Designing a minibinder against the bacterial nitrogen fixation protein NifU

Target sequence: MSDLTDLYQTVILDHNKRPRNRGKPPAANRVATGDNPTCGDSCTVYLQLDGDRIADIGFEGSGCAISQASASLMTTRLKGKTAAEAAADYEQFRHIVTTGEQPEEFDELAAFAGVHAYPARIKCATLSWHAALEALRNGRPSSAV

Starting binder sequence: HYTREDFRRVLRRFWELLGSIPGKGDLTEEQVERAKRYLRLLADIAIELGDKDLMEDVEVIVNDFVHQYPDEEFKREILRRLEEAKRR

The predicted pose of the binder on its target:
Amino acid sequence: MSDLTDLYQTVILDHNKRPRNRGKPPAANRVATGDNPTCGDSCTVYLQLDGDRIADIGFEGSGCAISQASASLMTTRLKGKTAAEAAADYEQFRHIVTTGEQPEEFDELAAFAGVHAYPARIKCATLSWHAALEALRNGRPSSAV
Amino acid sequence: HYTREDFRRVLRRFWELLGSIPGKGDLTEEQVERAKRYLRLLADIAIELGDKDLMEDVEVIVNDFVHQYPDEEFKREILRRLEEAKRR
């Protein structure tokens, strides 16, 4: 039986134990915060946006293991990408967490397929991605504050 | 005494308990107490094995569980045991 439908995938645990890109990048110039009012999860995403490219990205916040691992993974996926590429990556992630459909190849996003079986956790999984997309679109310059 | 396979088996049962509630994902009070017993057992196994990576896995799972089913005393108990064991 495939363990890919289990909630606590090795990738999710690893990203909680060793979060990638946690903190504010030194040259961040965009910021947005997402909140999940149902469970109180919070995620702030910082971007260093150079033209239309994400030169650097970081996050801070609190929440369940799914939201923290999702934020950590998201930063590794979006670094170096344009806003259009980031939106496309989010659509792929959203499809996985809402349907449980898995890619055929090794892909860290597949670790989140089990989330579809726990509908309350879908908002946890997408919180950081929404904050990142908001920072790309309407985010407040971090250096102004 | 305990093996890494024992840890995986207990973790699977904990996972199955979390997913057993029809249509909601919420645990009853009895199921919450049962889940805590599994978490204590996972900690026991990780400590006996002396496996710091498994101890850290348990810490993540306990924090995630307590985020959903708050119990500060239980959280402090388990995290203290794991921290003490990691310091050897």
């Amino acid at each position: 039986m495939s363990d890919l439908t289990d909630l606590y995938q090795t990738v999710i645990l690893d990203h909680n134990k060793r979060p990638r890109n946690r903190g504010k990048p030194p040259a961040a110039n965009r910021v947005a915060t997402g909140d999940n009012p149902t469970c109180g999860d919070s995620c702030t995403v910082y971007l260093q946006l150079d033209g239309d490219r994400i030169a650097d990205i970081g996050f801070e916040g609190s929440g369940c293991a799914i939201s923290q691992a999702s934020a950590s993974l998201m930063t590794t996926r979006l670094k170096g990408k344009t806003a259009a590429e980031a939106a496309a990556d989010y659509e792929q992630f959203r499809h996985i967490v809402t349907t449980g459909e898995q890619p055929e190849e090794f892909d860290e996003l597949a670790a989140f397929a089990g989330v579809h079986a726990y509908p309350a956790r879908i908002k946890c999984a997408t919180l950081s991605w929404h904050a990142a997309l908001e920072a790309l679109r309407n985010g407040r310059p971090s250096s102004a504050v | 005494h305990y093996t890494r396979e024992d840890f995986r088996r207990v973790l699977r049962r904990f996972w199955e308990l979390l997913g057993s509630i029809p249509g909601k994902g919420d645990l009853t009070e009895e199921q919450v107490e049962r889940a805590k017993r599994y978490l204590r057992l996972l900690a026991d196994i990780a400590i006996e094995l002396g496996d710091k990576d498994l101890m850290e896995d348990v810490e993540v799972i306990v924090n995630d569980f307590v985020h959903q089913y708050p119990d500060e005393e239980f959280k402090r108990e388990i995290l203290r045991r794991l921290e003490e064991a990691k310091r050897r």

Every structure and every verdict on binding here came from computed prediction, and none was measured.

Trial 1. With the starting design as the current lead, predicted affinity following histidine in place of Asp64 fell sharply. This aspartate, on the binder's third helix, had hydrogen-bonded to the target's Tyr8 and Ala65 backbone and formed a salt bridge with its Arg121. The histidine variant could not be placed reliably on the target, perhaps because a bulkier ring without negative charge suited these partners poorly.

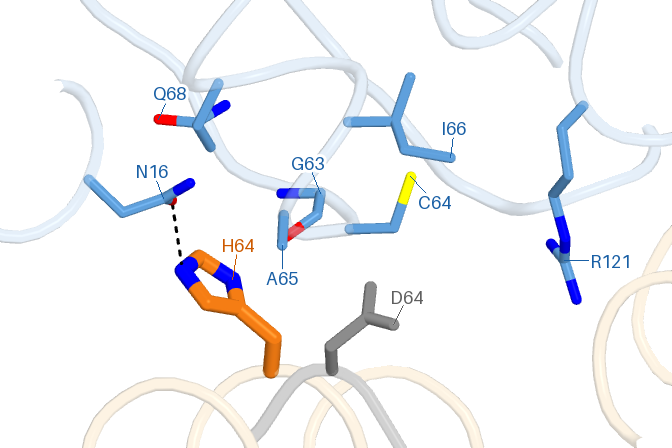
Histidine in place of Asp64 near the target's Cys64, Ala65 and Arg121, with the old side chain gray, the new one orange and target residues blue. Throughout, dashed lines are the polar contacts of just the one model drawn; the discussion ignores those that don't recur across predictions.

Trial 2. Carrying leucine in place of Phe14, tryptophan in place of Gly19 and leucine in place of Ile61, the binder was predicted to attach far more firmly. On its first helix, Gly19 had only grazed the target's Tyr118, whereas tryptophan lay against Ile12, Ile66 and Tyr118. Binder position 14 lost a faint contact with the target's Tyr8, and position 61 left Tyr8 but kept Leu13. Covering a hydrophobic patch with a large ring plausibly helped, though no mutation was tested alone. This design became the current lead.

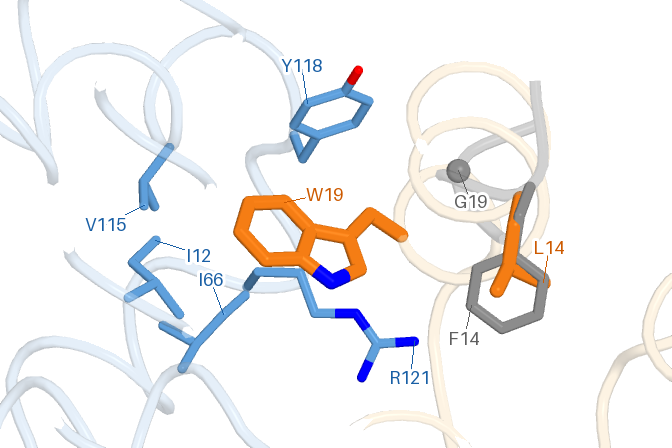
Tryptophan in place of Gly19 and leucine in place of Phe14 near the target's Ile12, Ile66 and Tyr118, with the old binder laid onto the new pose.

Trial 3. With tyrosine in place of Asp64, the binder appeared in the model to bind less tightly. In the current lead, the aspartate sat against the target's Cys64 and Ala65 and hydrogen-bonded to the Ala65 backbone. Tyrosine rested on Gly63 and Cys64 without that bond, suggesting that a ring was a poor substitute there.

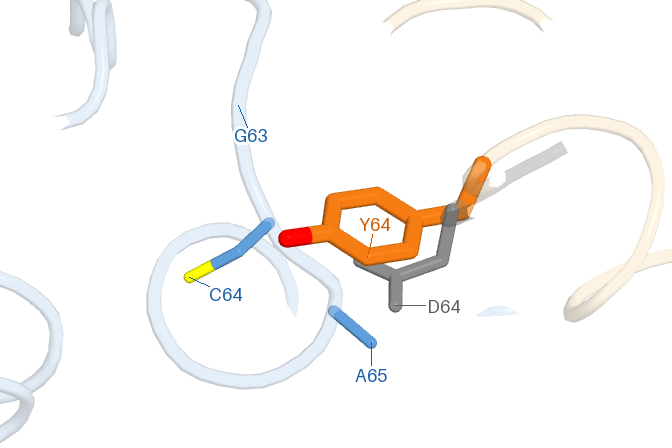
Tyrosine in place of Asp64 beside the target's Gly63, Cys64 and Ala65.

Trial 4. For predicted binding, asparagine in place of Asp64 was detrimental. It abandoned the target's Cys64 and Ala65 for a hydrogen bond to Asn16, and the binder's Val60 lost the target's Leu13. Asparagine is about the size of aspartate but neutral, so charge or hydrogen-bonding pattern probably mattered as well as size.

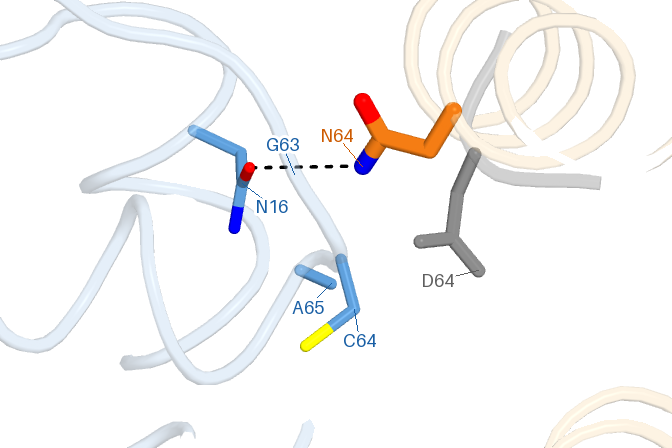
Asparagine in place of Asp64 with the target's Asn16, Cys64 and Ala65.

Trial 5. Computed affinity following histidine in place of Arg8, histidine in place of Leu11 and isoleucine in place of Pro22 decreased relative to the current lead. Binder position 8 lost a faint contact with the target's Asp6, His11 added a hydrogen bond to the target's Gln9, and Ile22 settled against its Ala120. Meanwhile, the binder's Trp15 lost the target's Ile12, and its Lys24 lost Cys39. The local gains may not have repaid those losses.

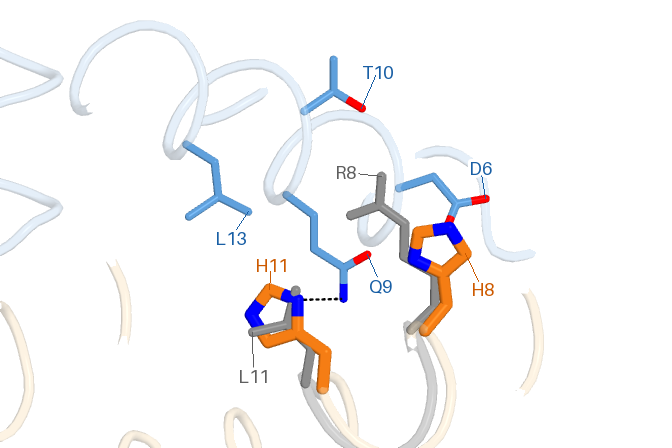
Histidines in place of Leu11 and Arg8 near the target's Asp6, Gln9 and Leu13.

Trial 6. Carrying only histidine in place of Arg8, the binder was expected to attach about as firmly, and the current lead stayed. The ring leaned on the target's Asp6, which arginine had just brushed. The preceding loss therefore probably involved the mutations at 11 or 22, or the combination.

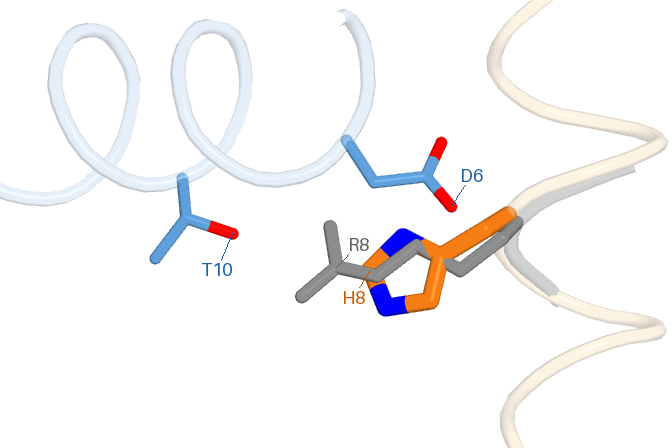
Histidine in place of Arg8 beside the target's Asp6 and Thr10.

Trial 7. With phenylalanine in place of Met55, the binder appeared in the model to bind far more tightly, and became the current lead. Neither side chain at this third-helix position kept contact with the target. Elsewhere, the binder's Arg8, Trp19 and Lys24 gained contacts with the target's Gln9, Arg121 and Gly40, respectively. The ring may have adjusted the binder's own packing, but no direct contact explained the gain.

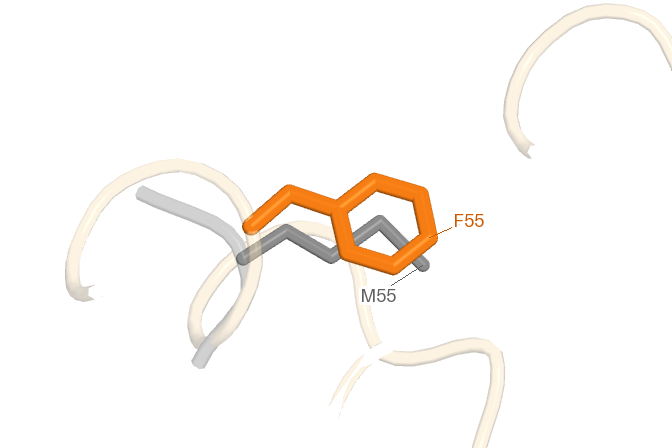
Phenylalanine in place of Met55, with no target residue close enough to draw.

Trial 8. For predicted binding, histidine in place of Arg12 was roughly neutral, leaving the current lead unchanged. Arginine had rested on the target's Thr5, while histidine touched Met1 and hydrogen-bonded to Tyr8. The binder's Lys24 and His67 lost contact with the target's Gly40 and Cys64, respectively, so gains and losses may have balanced.

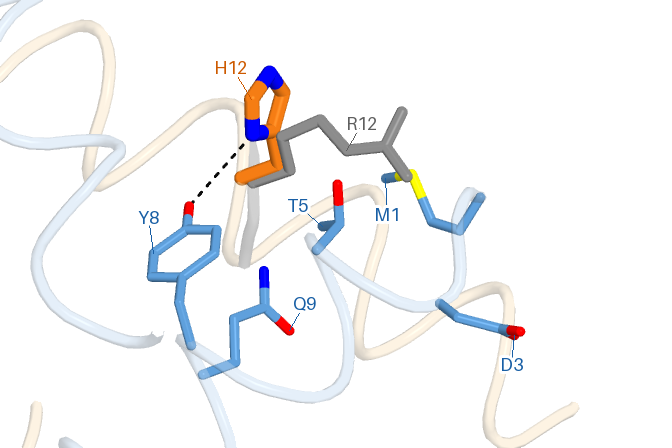
Histidine in place of Arg12 near the target's Met1, Thr5 and Tyr8.

Trial 9. Modelled affinity following glutamate in place of Asp57 dropped far below that of the current lead. Both acids touched the target's Leu13 and formed a salt bridge with its Lys17. However, the binder's Trp15 and Trp19 both lost the target's Tyr8. The extra methylene may have shifted how the helices sat, even with the charge preserved.

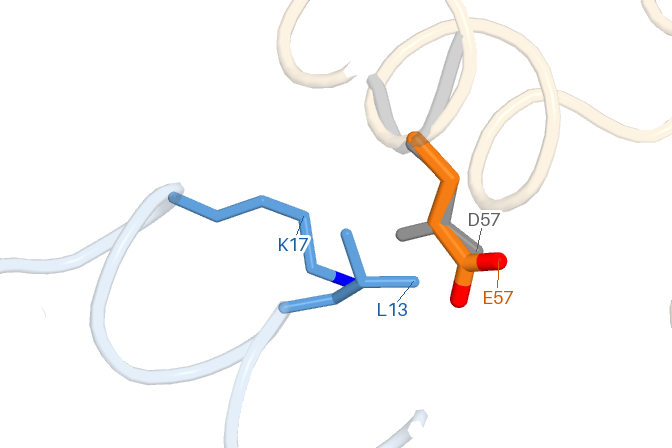
Glutamate in place of Asp57 beside the target's Leu13 and Lys17.

Trial 10. Carrying phenylalanine in place of Asp64, the binder was predicted to attach far less firmly. The ring touched the target's Asn16, Cys64 and Ala65 but could not supply aspartate's hydrogen bond to the Ala65 backbone. The binder's Trp19 also lost the target's Tyr8, and its Asp53 lost a salt bridge to Lys17. Again, the site seemed to prefer a short acid.

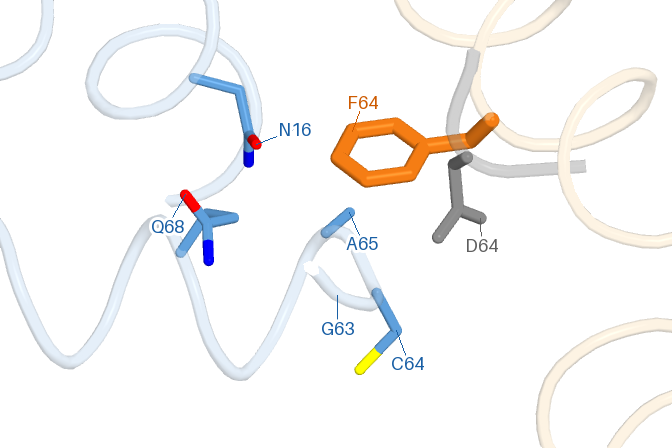
Phenylalanine in place of Asp64 with the target's Asn16, Cys64 and Ala65.

Trial 11. With tyrosine in place of Leu11, asparagine in place of Lys24 and glutamine in place of Val60, the binder appeared in the model to bind far less tightly. Leu11 had touched the target's Gln9, Lys24 its Thr38 to Gly40 stretch, and Val60 its Leu13, Asn16 and Lys17. The variant had no dependable placement, so its contacts could not be read. Putting a polar group beside the target's Leu13 was one possible cost.

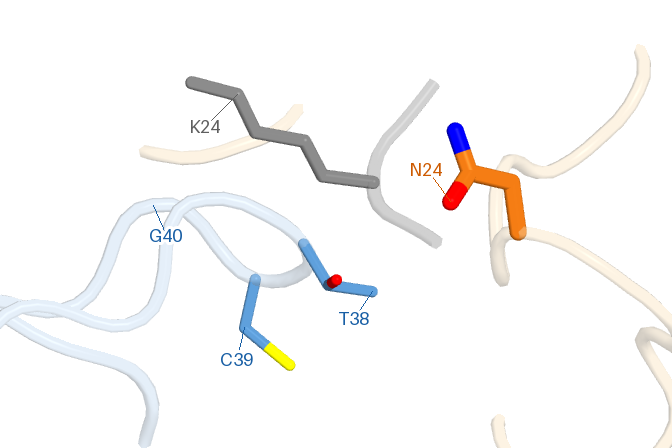
Asparagine in place of Lys24 near the target's Thr38, Cys39 and Gly40, with the variant laid onto the earlier design's pose.

Trial 12. For predicted binding, tyrosine in place of Leu11, glutamate in place of Lys24 and lysine in place of Glu56 were together strongly detrimental. Tyr11 kept the target's Gln9 and added Leu13, while Glu24 left its Thr38 to Gly40 stretch and only skimmed Ala120. Lys56 replaced a salt bridge to the target's Arg18 with a nearby like charge, and the binder's Trp15 and Trp19 lost the target's Tyr8. Repulsion plausibly contributed, but the mutations were not separated.

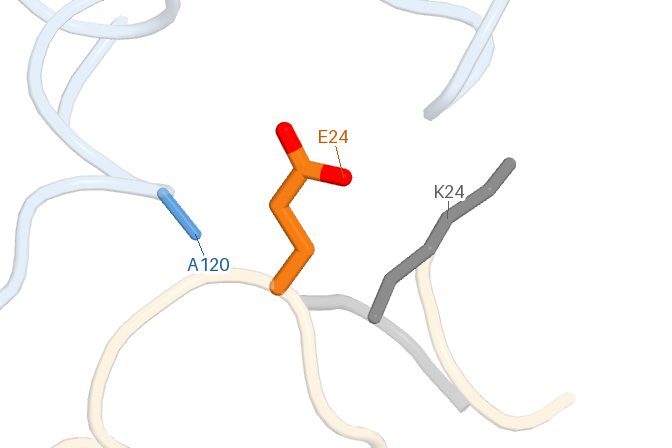
Glutamate in place of Lys24 and the target's Ala120, with the old binder laid onto the new pose.

Trial 13. Predicted affinity following tyrosine in place of Glu16, glutamine in place of Pro22 and glutamate in place of Asp64 fell steeply against the current lead. Tyr16 and Gln22 firmed up faint contacts with the target's Tyr118 and Ala120, respectively, and Glu64 kept the hydrogen bond to its Ala65 backbone. Yet the binder's Trp15 lost the target's Tyr8, and its Ser20 lost Tyr118. Keeping the acid and its bond was not enough, though no single mutation could be blamed.

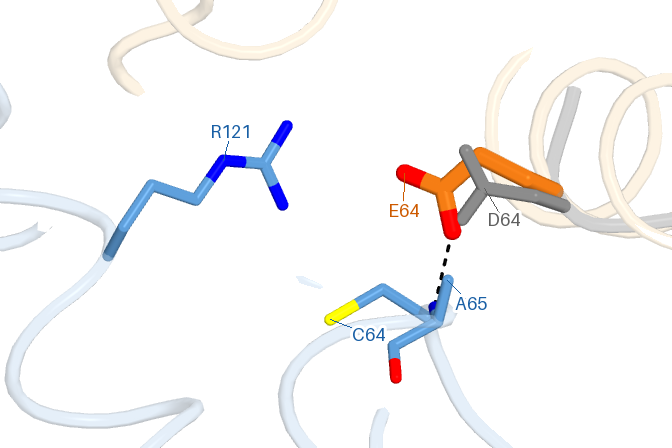
Glutamate in place of Asp64 with the target's Cys64, Ala65 and Arg121.

Trial 14. Carrying lysine in place of Arg12, the binder was expected to attach with about equal firmness, and the current lead was retained. Lysine gave up arginine's contact with the target's Thr5 and merely brushed Gln9. Since histidine had also been tolerated, this position probably contributed little.

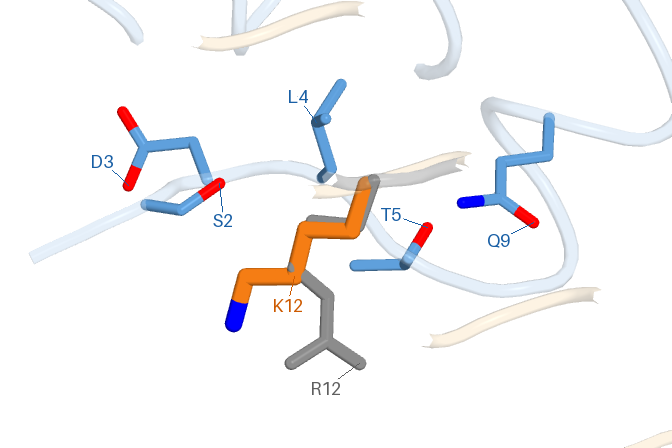
Lysine in place of Arg12 near the target's Thr5 and Gln9.

Trial 15. With phenylalanine in place of Leu27, the binder appeared in the model to bind more tightly, and became the current lead. This loop position had no lasting target contact before or after. The binder's Trp19 gained the target's Ile12, and its Pro22 gained a backbone hydrogen bond to Arg121, although Lys24 lost the target's Gly40. The benefit was presumably indirect, perhaps through a repositioned loop.

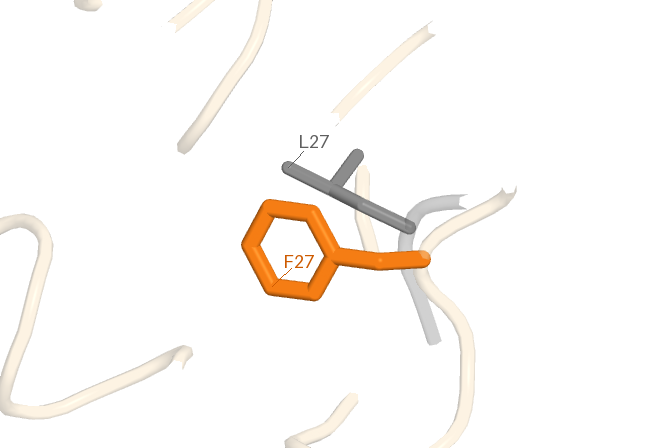
Phenylalanine in place of Leu27, with no target residue near enough to show.

Trial 16. For predicted binding, tryptophan in place of Lys24 was about neutral, so the current lead stood. Lysine had touched the target's Cys39 and shared a backbone hydrogen bond with Thr38. Tryptophan held no target contact, while the binder's Pro22 gained the target's Ala120. The lysine's contacts therefore seemed dispensable.

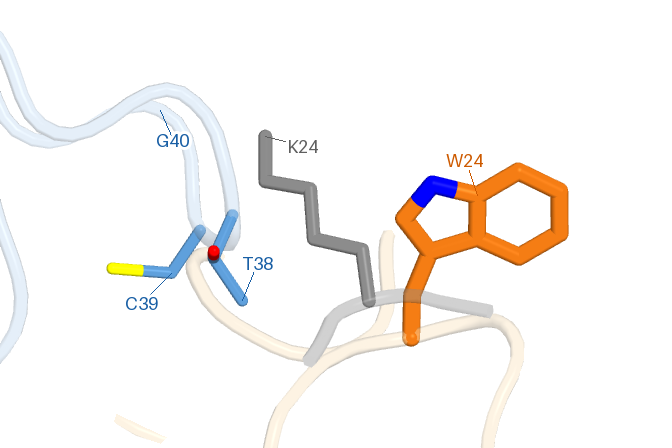
Tryptophan in place of Lys24 near the target's Thr38, Cys39 and Gly40.

The best design came from trial 15 and carried Leu14, Trp19, Phe27, Phe55 and Leu61. It was predicted to bind far more strongly than the starting design, with a confidently modelled interface.

Final binder sequence: HYTREDFRRVLRRLWELLWSIPGKGDFTEEQVERAKRYLRLLADIAIELGDKDLFEDVEVLVNDFVHQYPDEEFKREILRRLEEAKRR

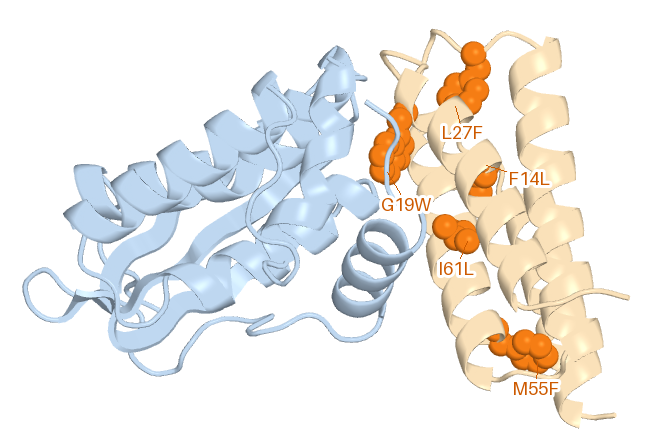
The whole final complex, with the target pale blue, the binder pale orange and the side chains that differ from the start as orange spheres.

The predictions favored a binder that covered the target's hydrophobic surface and complemented the charges beside it. The binder's large aromatic Trp15 and Trp19 together covered the target's Tyr8, Ile12, Leu13, Ile66 and Tyr118, while its aliphatic Val60 and Leu61 also met Leu13. Acids at binder positions 53, 56 and 57 paired with the target's Lys17 and Arg18. The binder's Asp64 held the target's Ala65 backbone, its His67 bonded to Cys39 and Asp41, and its backbone around positions 18 to 22 engaged Arg121. Phenylalanine was favored at binder positions 27 and 55, away from the target, whereas positions 8, 12 and 24 tolerated the single mutations tried.

The predictions argued against replacing the binder's Asp64 with a ring or an amide, and against lengthening its Asp57. Less certainly, they discouraged a positive charge facing the target's Arg18, and mutations that drew the binder's tryptophans away from the target's Tyr8.